# Designing a minibinder for a receiver domain

The target is the Cyclic-phosphate processing Receiver domain-containing protein.

Target sequence: MLCIGRIFKLERESKMNVYMDDQRSCPFGYVSATTVECALQMVRNYDVNILSLDFNMGWRAKNGLDFVEAFCTEGLYVNEIHLHTNDVIGMHKMKQRMDKGKEEGEINPHLVVKYVGS

Starting binder: NMSEKEKKMEELKLKRSQTRGFANIVKRAIKKETSKEKTEQLKSILKSLEEEEKAVEKKMEEVAKQ

The predicted pose of the binder on its target:
């Protein structure tokens, strides 16, 4: 519900920023996506500038690697990806999958990935 | 209006910066980690990132020669 309403307001003036995290409050200027499915819907349907990703999205939930797999196989586009997770091993897996996607032509080879960590 | 050489060099510089940034995060994680198994895993990741950075720098040298 919140995803749709807030997206409409942001679309009028600038590309939106998305924060995918199941627990943390999203930063000012971001739209919250508390599940992988919500984040995918936002990227599929709107111009996303910065997409900030967690790895751990909760017990029995799809995680950040699941998001990156779908992002690559669907050929989705954002200007920049930030990895804001404390799970450095999960972060590396997401990096490796995106590197493969760039090399194989699934996604923009110029996609900027910024590693924020904790 | 950038040439193909200049575009390739900027792409390589960006990749180098991204790799260095992640390597720094891994180094800090190694310092904090108490598990021997996880430390070895993180060190392996760091080595892979350092090899990636060297490969990018070699490509940058090759591009610069053109």
């Amino acid at each position: 519900m919140l995803c749709i309403g807030r997206i409409f307001k942001l679309e009028r003036e600038s590309k939106m920023n998305v924060y995918m995290d199941d627990q943390r409050s999203c930063p000012f200027g971001y739209v919250s996506a508390t599940t992988v499915e919500c984040a995918l819907q936002m990227v599929r349907n709107y111009d996303v500038n910065i997409l900030s990703l967690d790895f751990n999205m909760g017990w029995r939930a799809k995680n950040g690697l699941d998001f990156v797999e779908a992002f690559c196989t669907e050929g989705l586009y954002v200007n920049e990806i930030h990895l804001h997770t404390n799970d450095v091993i999960g972060m590396h897996k997401m990096k490796q999958r995106m590197d493969k996607g760039k090399e194989e032509g699934e996604i923009n080879p110029h996609l900027v990935v910024k590693y924020v960590g904790s | 209006n950038m040439s193909e050489k200049e575009k390739k060099m900027e792409e390589l510089k960006l990749k180098r910066s991204q790799t260095r940034g992640f390597a720094n995060i891994v180094k800090r994680a190694i310092k904090k980690e108490t598990s021997k198994e996880k430390t070895e895993q993180l060190k392996s990741i760091l080595k892979s990132l350092e090899e990636e950075e060297k490969a990018v720098e070699k490509k940058m040298e090759e591009v610069a020669k053109q």

Every structure and binding outcome here is a prediction from computer models of the binder with its target, not a measurement.

## The binder's second helix and the target's helical face

The starting design is our first running best. What happens with Val26Ala and Leu49Lys, given that binder Val26 only grazes target Val88, while binder Leu49 rests against target Lys95?

Prediction: Binding is greatly diminished, and the binder can no longer be placed with confidence. Repulsion between the new lysine and target Lys95 is plausible, but this variant cannot separate the two changes.

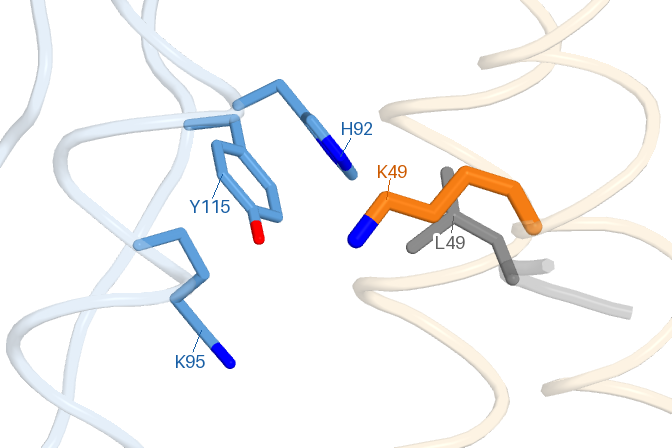
Leu49Lys near target His92, Lys95 and Tyr115, with the old side chain gray, the new one orange and target residues blue. In every panel, a dashed line is a polar contact in that particular model; the discussion ignores those that don't recur across predictions.

Binder Gln41, in the second helix, lies against target Ile89. What does Gln41Thr do?

Prediction: The change diminishes binding. Threonine still meets target Ile89, binder Leu42 joins it there, and binder Glu11 gains a hydrogen bond to target His110, so the contacts do not explain the loss.

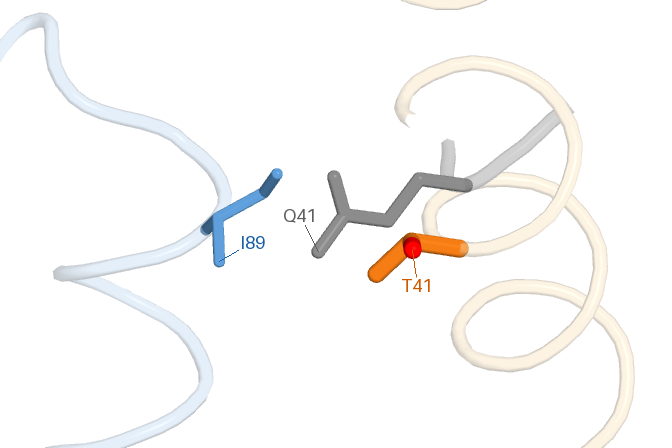
Gln41Thr beside target Ile89.

Binder Leu42 touches target Val88, and binder Glu52 forms a salt bridge with target Lys95 while sitting near the like charge of target Asp99. How do Leu42Ile and Glu52Arg fare together?

Prediction: They sharply diminish binding. Isoleucine reaches target Val88 and Ile89. Arginine pairs with target Asp99 but brings positive charge close to Lys95. Binder Phe22 and Leu49 both lose that lysine, and binder Ile25 loses target Tyr115. The charge reversal is the likelier cause, though it is not isolated.

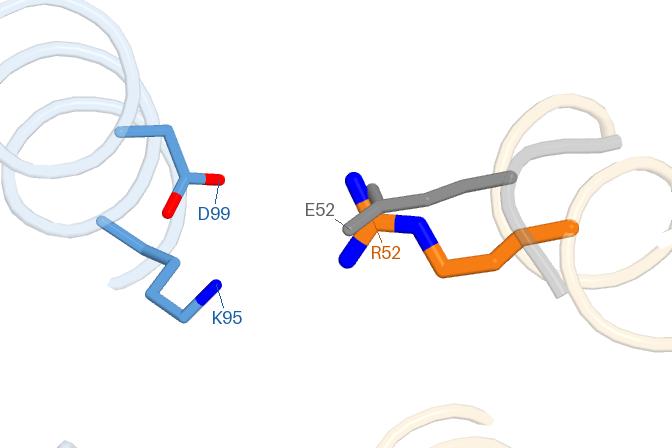
Glu52Arg with target Lys95 and Asp99.

Suppose the binder leucine on target Val88 becomes aromatic. What follows from Leu42Phe?

Prediction: Binding is about the same, and the change is not kept. The ring covers target Val88 and Ile89, while binder Phe22 trades target Val88 and His92 for Leu83 and Lys114. The gains and losses may cancel.

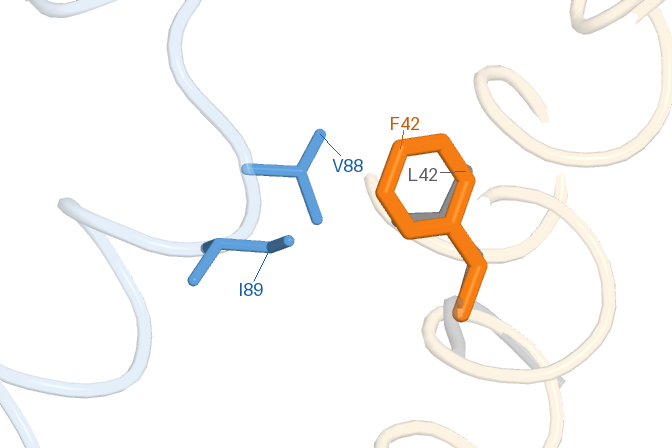
Leu42Phe with target Val88 and Ile89.

## Around target His92 and Lys95

In the binder's first helix, Phe22 sits among target Val88, Met91, His92, Lys95 and Tyr115. Ser35, in the binder's loop, has no lasting contact. What would you expect from Phe22Asp with Ser35Asp?

Prediction: Binding is severely diminished, and no reliable arrangement of the complex emerges. A small, charged aspartate probably cannot replace a ring that fills a largely nonpolar site, although the loop change may contribute.

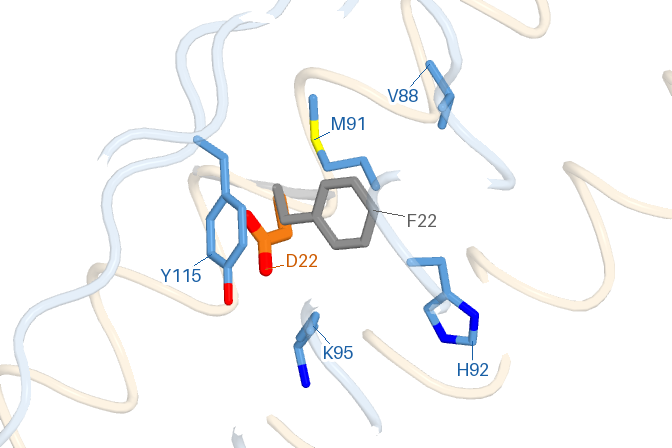
Phe22Asp, overlaid on the earlier design's pose, with target Val88, Met91, His92, Lys95 and Tyr115.

What if Glu52Trp alone replaces the binder glutamate that pairs with target Lys95 and lies near Asp99?

Prediction: This greatly diminishes binding and leaves the binder's position uncertain. A bulky, neutral ring removes both the attraction to the lysine and the repulsion from the aspartate. The attraction may matter more, or the ring may simply fit badly.

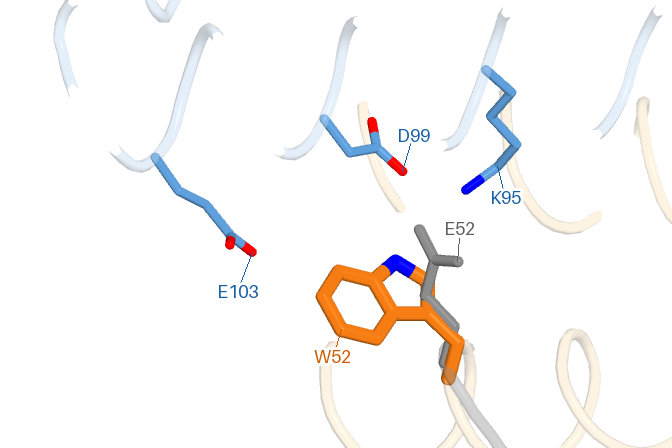
Glu52Trp, overlaid on the earlier design's pose, with target Lys95, Asp99 and Glu103.

Binder Glu11, in the first helix, brushes target Pro109 and His110, and binder Ile45 leans on target Ile89 and His92. Where do Glu11Leu and Ile45Ser take us?

Prediction: Binding hardly moves, so the starting design stays. Serine hydrogen-bonds to target His92, binder Leu11 and Leu14 meet target His110, and binder Gln18 bonds to the backbone of target Val113. Binder Phe22 gains target Leu83 but gives up Val88 and His92. The new contacts perhaps offset the lost packing.

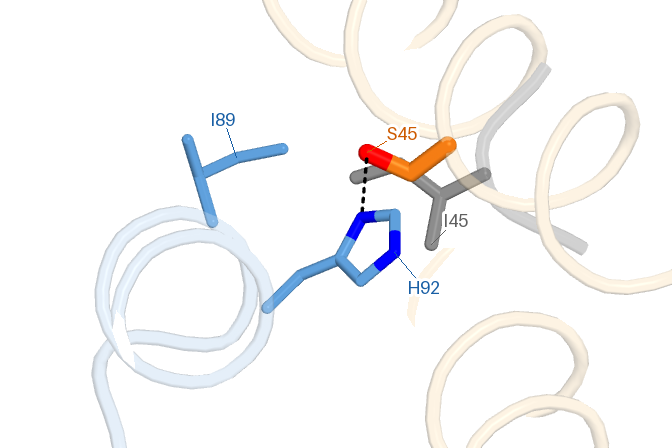
Ile45Ser with target Ile89 and His92.

What comes of Leu42Val and Leu49Phe, which shrink the binder side chain on target Val88 and enlarge the one on target Lys95?

Prediction: The pair diminishes binding. Valine scarcely reaches target Val88, while the new ring spreads over target Met91, His92 and Lys95. Binder Phe22 shifts from target Val88 and His92 to Leu83 and Val113. Thinner coverage of Val88 could be the cost, but neither change is tested alone.

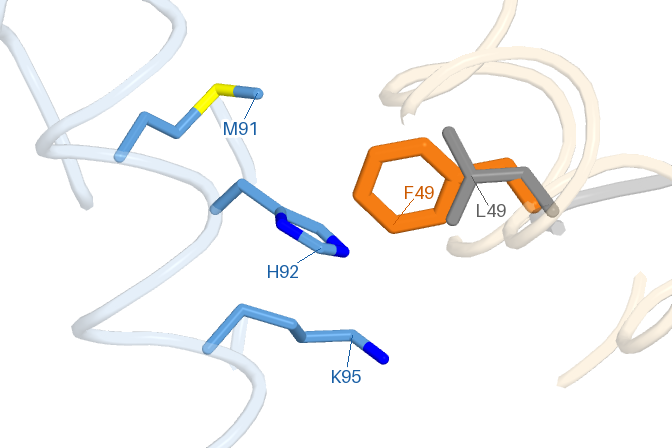
Leu49Phe with target Met91, His92 and Lys95.

## The target's strand

Gln18, in the binder's first helix, only skims target Lys102, Leu111, Val112, Val113 and Tyr115. What happens when Gln18Asn shortens it by one carbon?

Prediction: The change boosts binding, and this variant becomes the running best. Asparagine hydrogen-bonds to the backbone of target Val113 and lies against Tyr115, while binder Glu11 gains a hydrogen bond to target His110. The shorter, less flexible side chain probably holds its amide where the strand can use it.

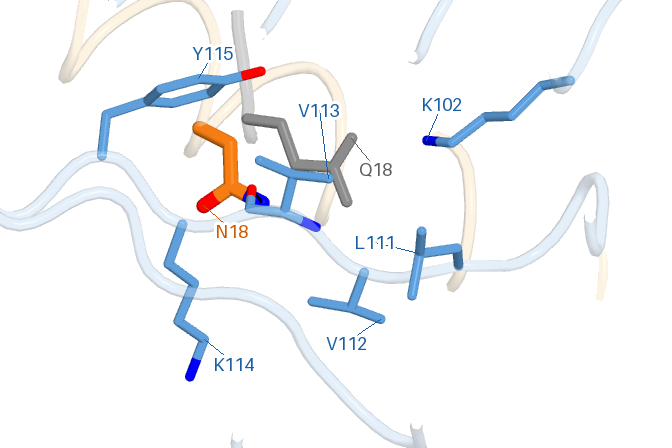
Gln18Asn with target Lys102, Leu111, Val112, Val113, Lys114 and Tyr115.

Binder Asn18 now bonds to that strand, and binder Gln41 still touches target Ile89. How about Asn18His with Gln41Arg?

Prediction: Binding is strongly diminished. Arginine keeps the contact with target Ile89, but histidine loses the backbone bond and only grazes target Val112 and Val113. Binder Leu14 also leaves target Val112, and binder Leu49 leaves target Lys95. The lost bond is a reasonable suspect, though arginine may share the blame.

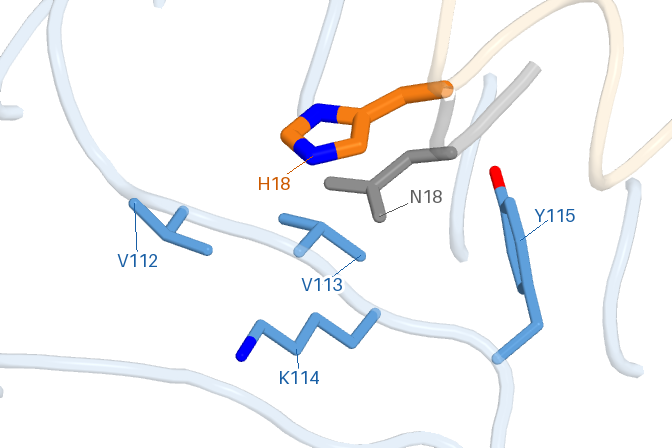
Asn18His with target Val112, Val113, Lys114 and Tyr115.

## Along the binder's second helix

Binder Leu49 and Glu52 both engage target Lys95, one through packing and the other through charge. What is the effect of Leu49Gly plus Glu52Phe?

Prediction: Together they greatly diminish binding, with no dependable placement of the binder. Both partners of the lysine are replaced at once, and glycine may also loosen the helix.

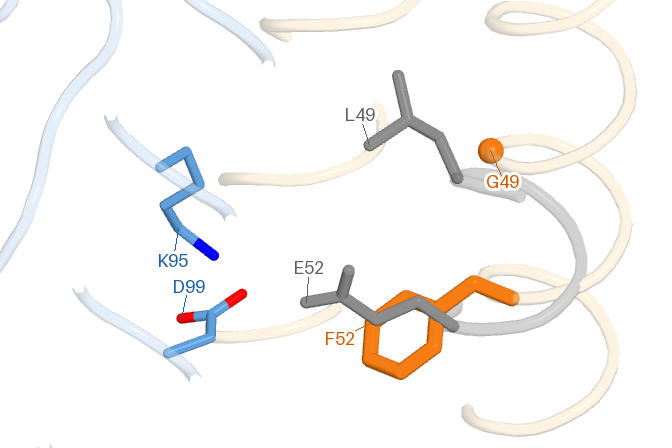
Glu52Phe and Leu49Gly with target Lys95 and Asp99.

Farther along, binder Lys59 makes no consistent contact with the target. What does Lys59Gln bring?

Prediction: Binding is essentially unchanged, and the running best stands. Glutamine finds no partner either, which probably explains why losing the charge matters so little.

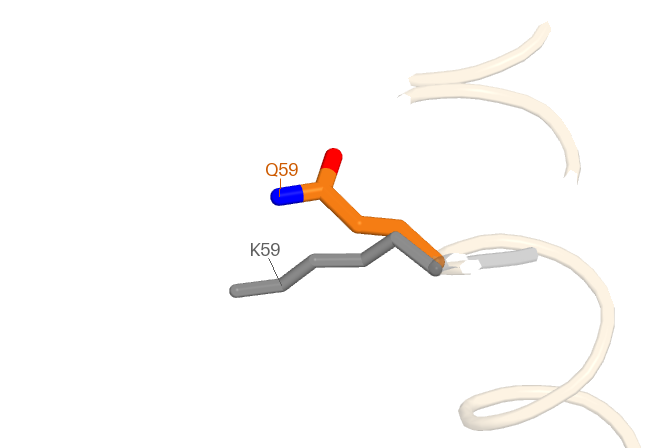
Lys59Gln, with no target residue near enough to draw.

Binder Ile45 rests on target Ile89 and His92. How does the complex respond to Ile45Lys?

Prediction: Binding is steeply diminished, and the model offers no trustworthy complex. Serine is tolerated here alongside Glu11Leu, so the trouble may be lysine's charge or length more than polarity itself.

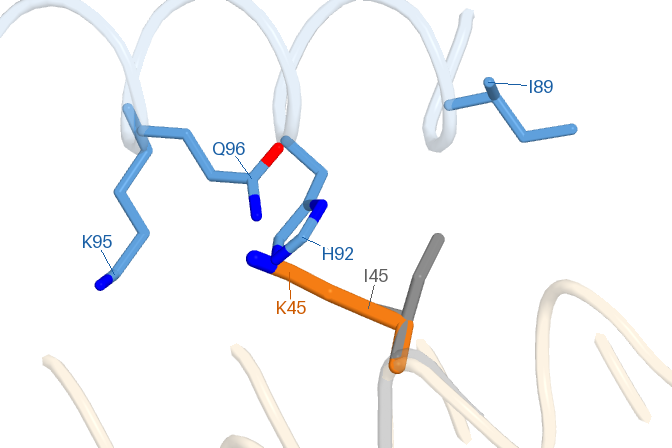
Ile45Lys, overlaid on the earlier design's pose, with target Ile89, His92, Lys95 and Gln96.

Ile25, in the binder's first helix, touches target Tyr115, while binder Glu52 holds its salt bridge to target Lys95. What about Ile25Met with Glu52Tyr?

Prediction: This variant diminishes binding by a wide margin. Methionine reaches target Tyr115 and Val116, but the new tyrosine has no stable partner. Binder Phe22 and Leu49 lose target Lys95, and binder Glu11 loses its bond to target His110. Every variant lacking Glu52 fares badly, which points to the missing salt bridge.

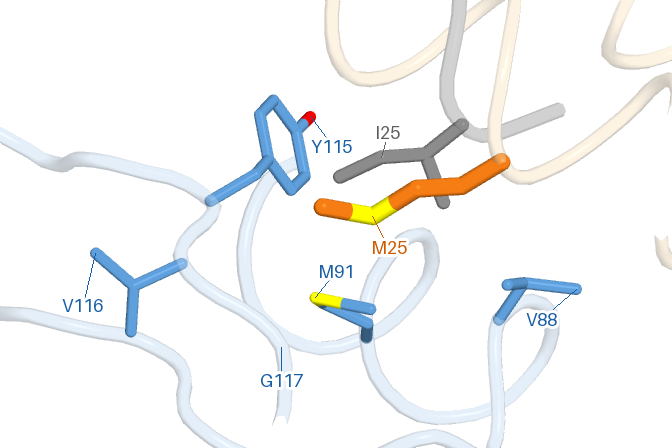
Ile25Met with target Val88, Met91, Tyr115, Val116 and Gly117.

## The center of the interface and its surroundings

In the running best, binder Phe22 nestles against target Met91, His92, Lys95 and Tyr115. What does Phe22Tyr do by adding a hydroxyl?

Prediction: It diminishes binding. Tyrosine keeps those neighbors and adds hydrogen bonds to the backbone of target Val88 and His92 and to the His92 side chain. The contacts alone do not account for this result; perhaps taking the hydroxyl out of water costs more than the bonds return.

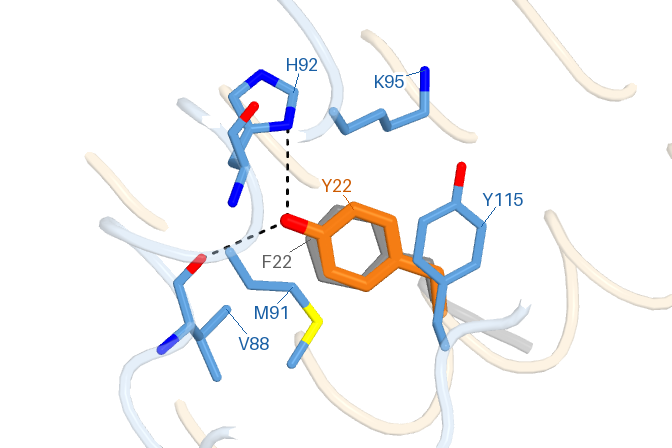
Phe22Tyr with target Val88, Met91, His92, Lys95 and Tyr115.

Neither Ser17 in the binder's first helix nor Glu37 in its second is in regular contact with the target. What do Ser17Glu and Glu37Gly do?

Prediction: They boost binding, and both join Gln18Asn in the running best. Neither new residue settles against the target, so direct contacts offer no explanation. An effect on the binder's shape or charge distribution is possible, and neither change can be credited alone.

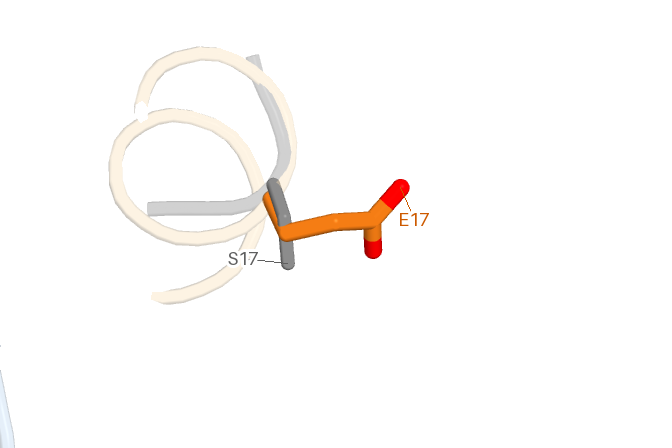
Ser17Glu, with no target residue within drawing range.

Binder Asn18 bonds to the backbone of target Val113 and now touches Lys114 as well as Tyr115. Binder Ala55, in the second helix, has no lasting contact. What follows from Asn18Pro and Ala55Gly?

Prediction: Binding is heavily diminished. Proline retains only target Tyr115, and binder Leu14 loses target Val112. Proline cannot make the amide's hydrogen bond, and both new residues tend to destabilize helices, so either effect could contribute.

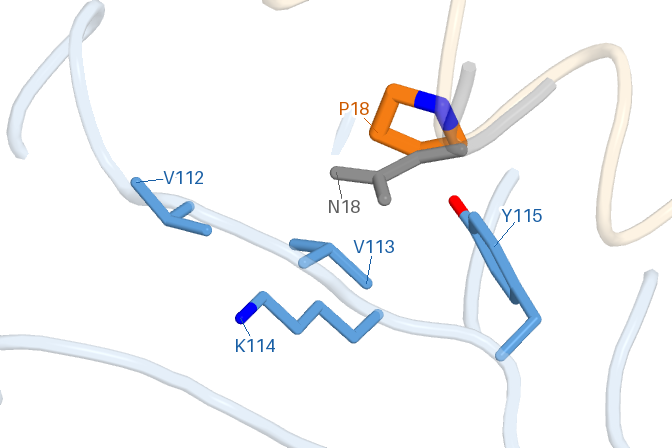
Asn18Pro with target Val112, Val113, Lys114 and Tyr115.

Binder Val26 makes only glancing contact with target Val88. What does Val26Ala do on its own?

Prediction: Binding holds about level, and the change is not carried forward. Alanine still skims target Val88, which binder Ile45 now also touches. This suggests that Leu49Lys drives the loss in the first variant, although the surrounding sequence now differs.

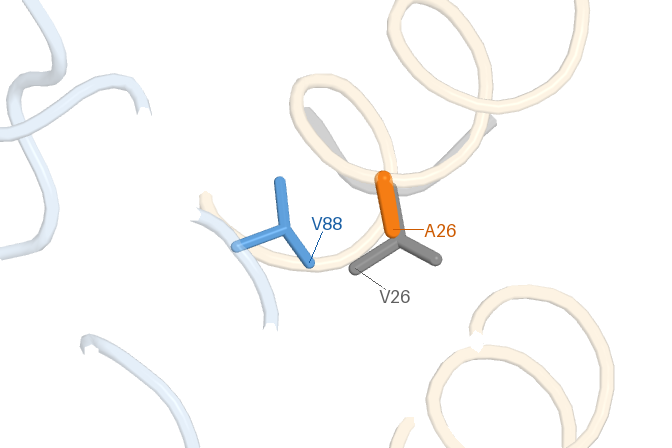
Val26Ala beside target Val88.

Binder Gln41 still lies on target Ile89. What is your guess for Gln41Lys?

Prediction: There is little difference in binding, and glutamine stays. Lysine makes the same contact. Its long, unbranched stem may stand in for glutamine's better than short, branched threonine does.

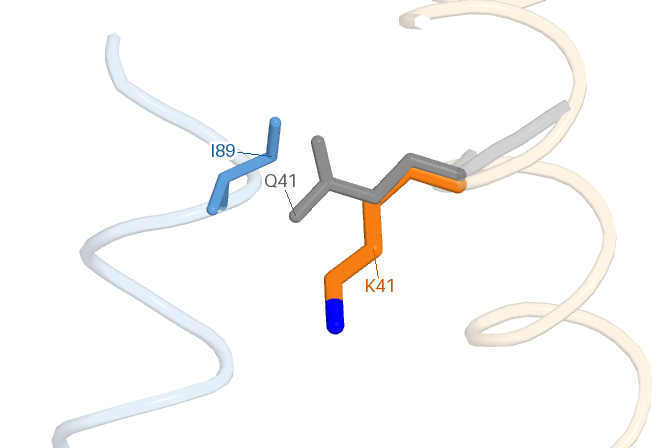
Gln41Lys beside target Ile89.

## The interface as a whole

The best design overall carries Ser17Glu, Gln18Asn and Glu37Gly, a combination predicted to boost binding greatly over the start, and its interface is modeled with confidence.

Final binder: NMSEKEKKMEELKLKRENTRGFANIVKRAIKKETSKGKTEQLKSILKSLEEEEKAVEKKMEEVAKQ

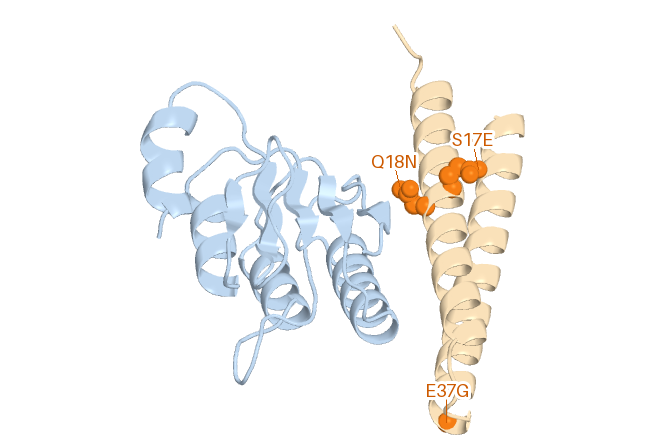
The final complex, with the target pale blue, the binder pale orange and side chains that differ from the start as orange spheres.

What, then, does this target want? At the center, the predictions favor phenylalanine at binder position 22, among target Met91, His92, Lys95 and Tyr115, where even tyrosine does worse. Along the strand, they favor the short amide of binder Asn18, bonded to the backbone of target Val113. Around target Lys95, they favor binder Leu49 for nonpolar packing and Glu52 for its negative charge.

Nonpolar binder residues fill out the interface: Leu14 on target Val112, Ile25 on target Tyr115, Leu42 on target Val88, and Ile45 on target Ile89 and His92. Binder Glu11 bonds to target His110, and binder Lys38 and Gln41 lie against target Ile89. Binder position 41 also accepts lysine, and position 42 phenylalanine. Binder Glu17 and Gly37 are favored as a pair, for reasons the contacts leave open.

The predictions argue against lysine at binder position 45 and probably 49, aromatic or positive residues at 52, and, on the evidence of paired changes, aspartate at 22 and histidine or proline at 18. Extra contacts alone do not reliably boost predicted binding, so the favored design keeps its central ring, its bond to the strand and its hold on target Lys95.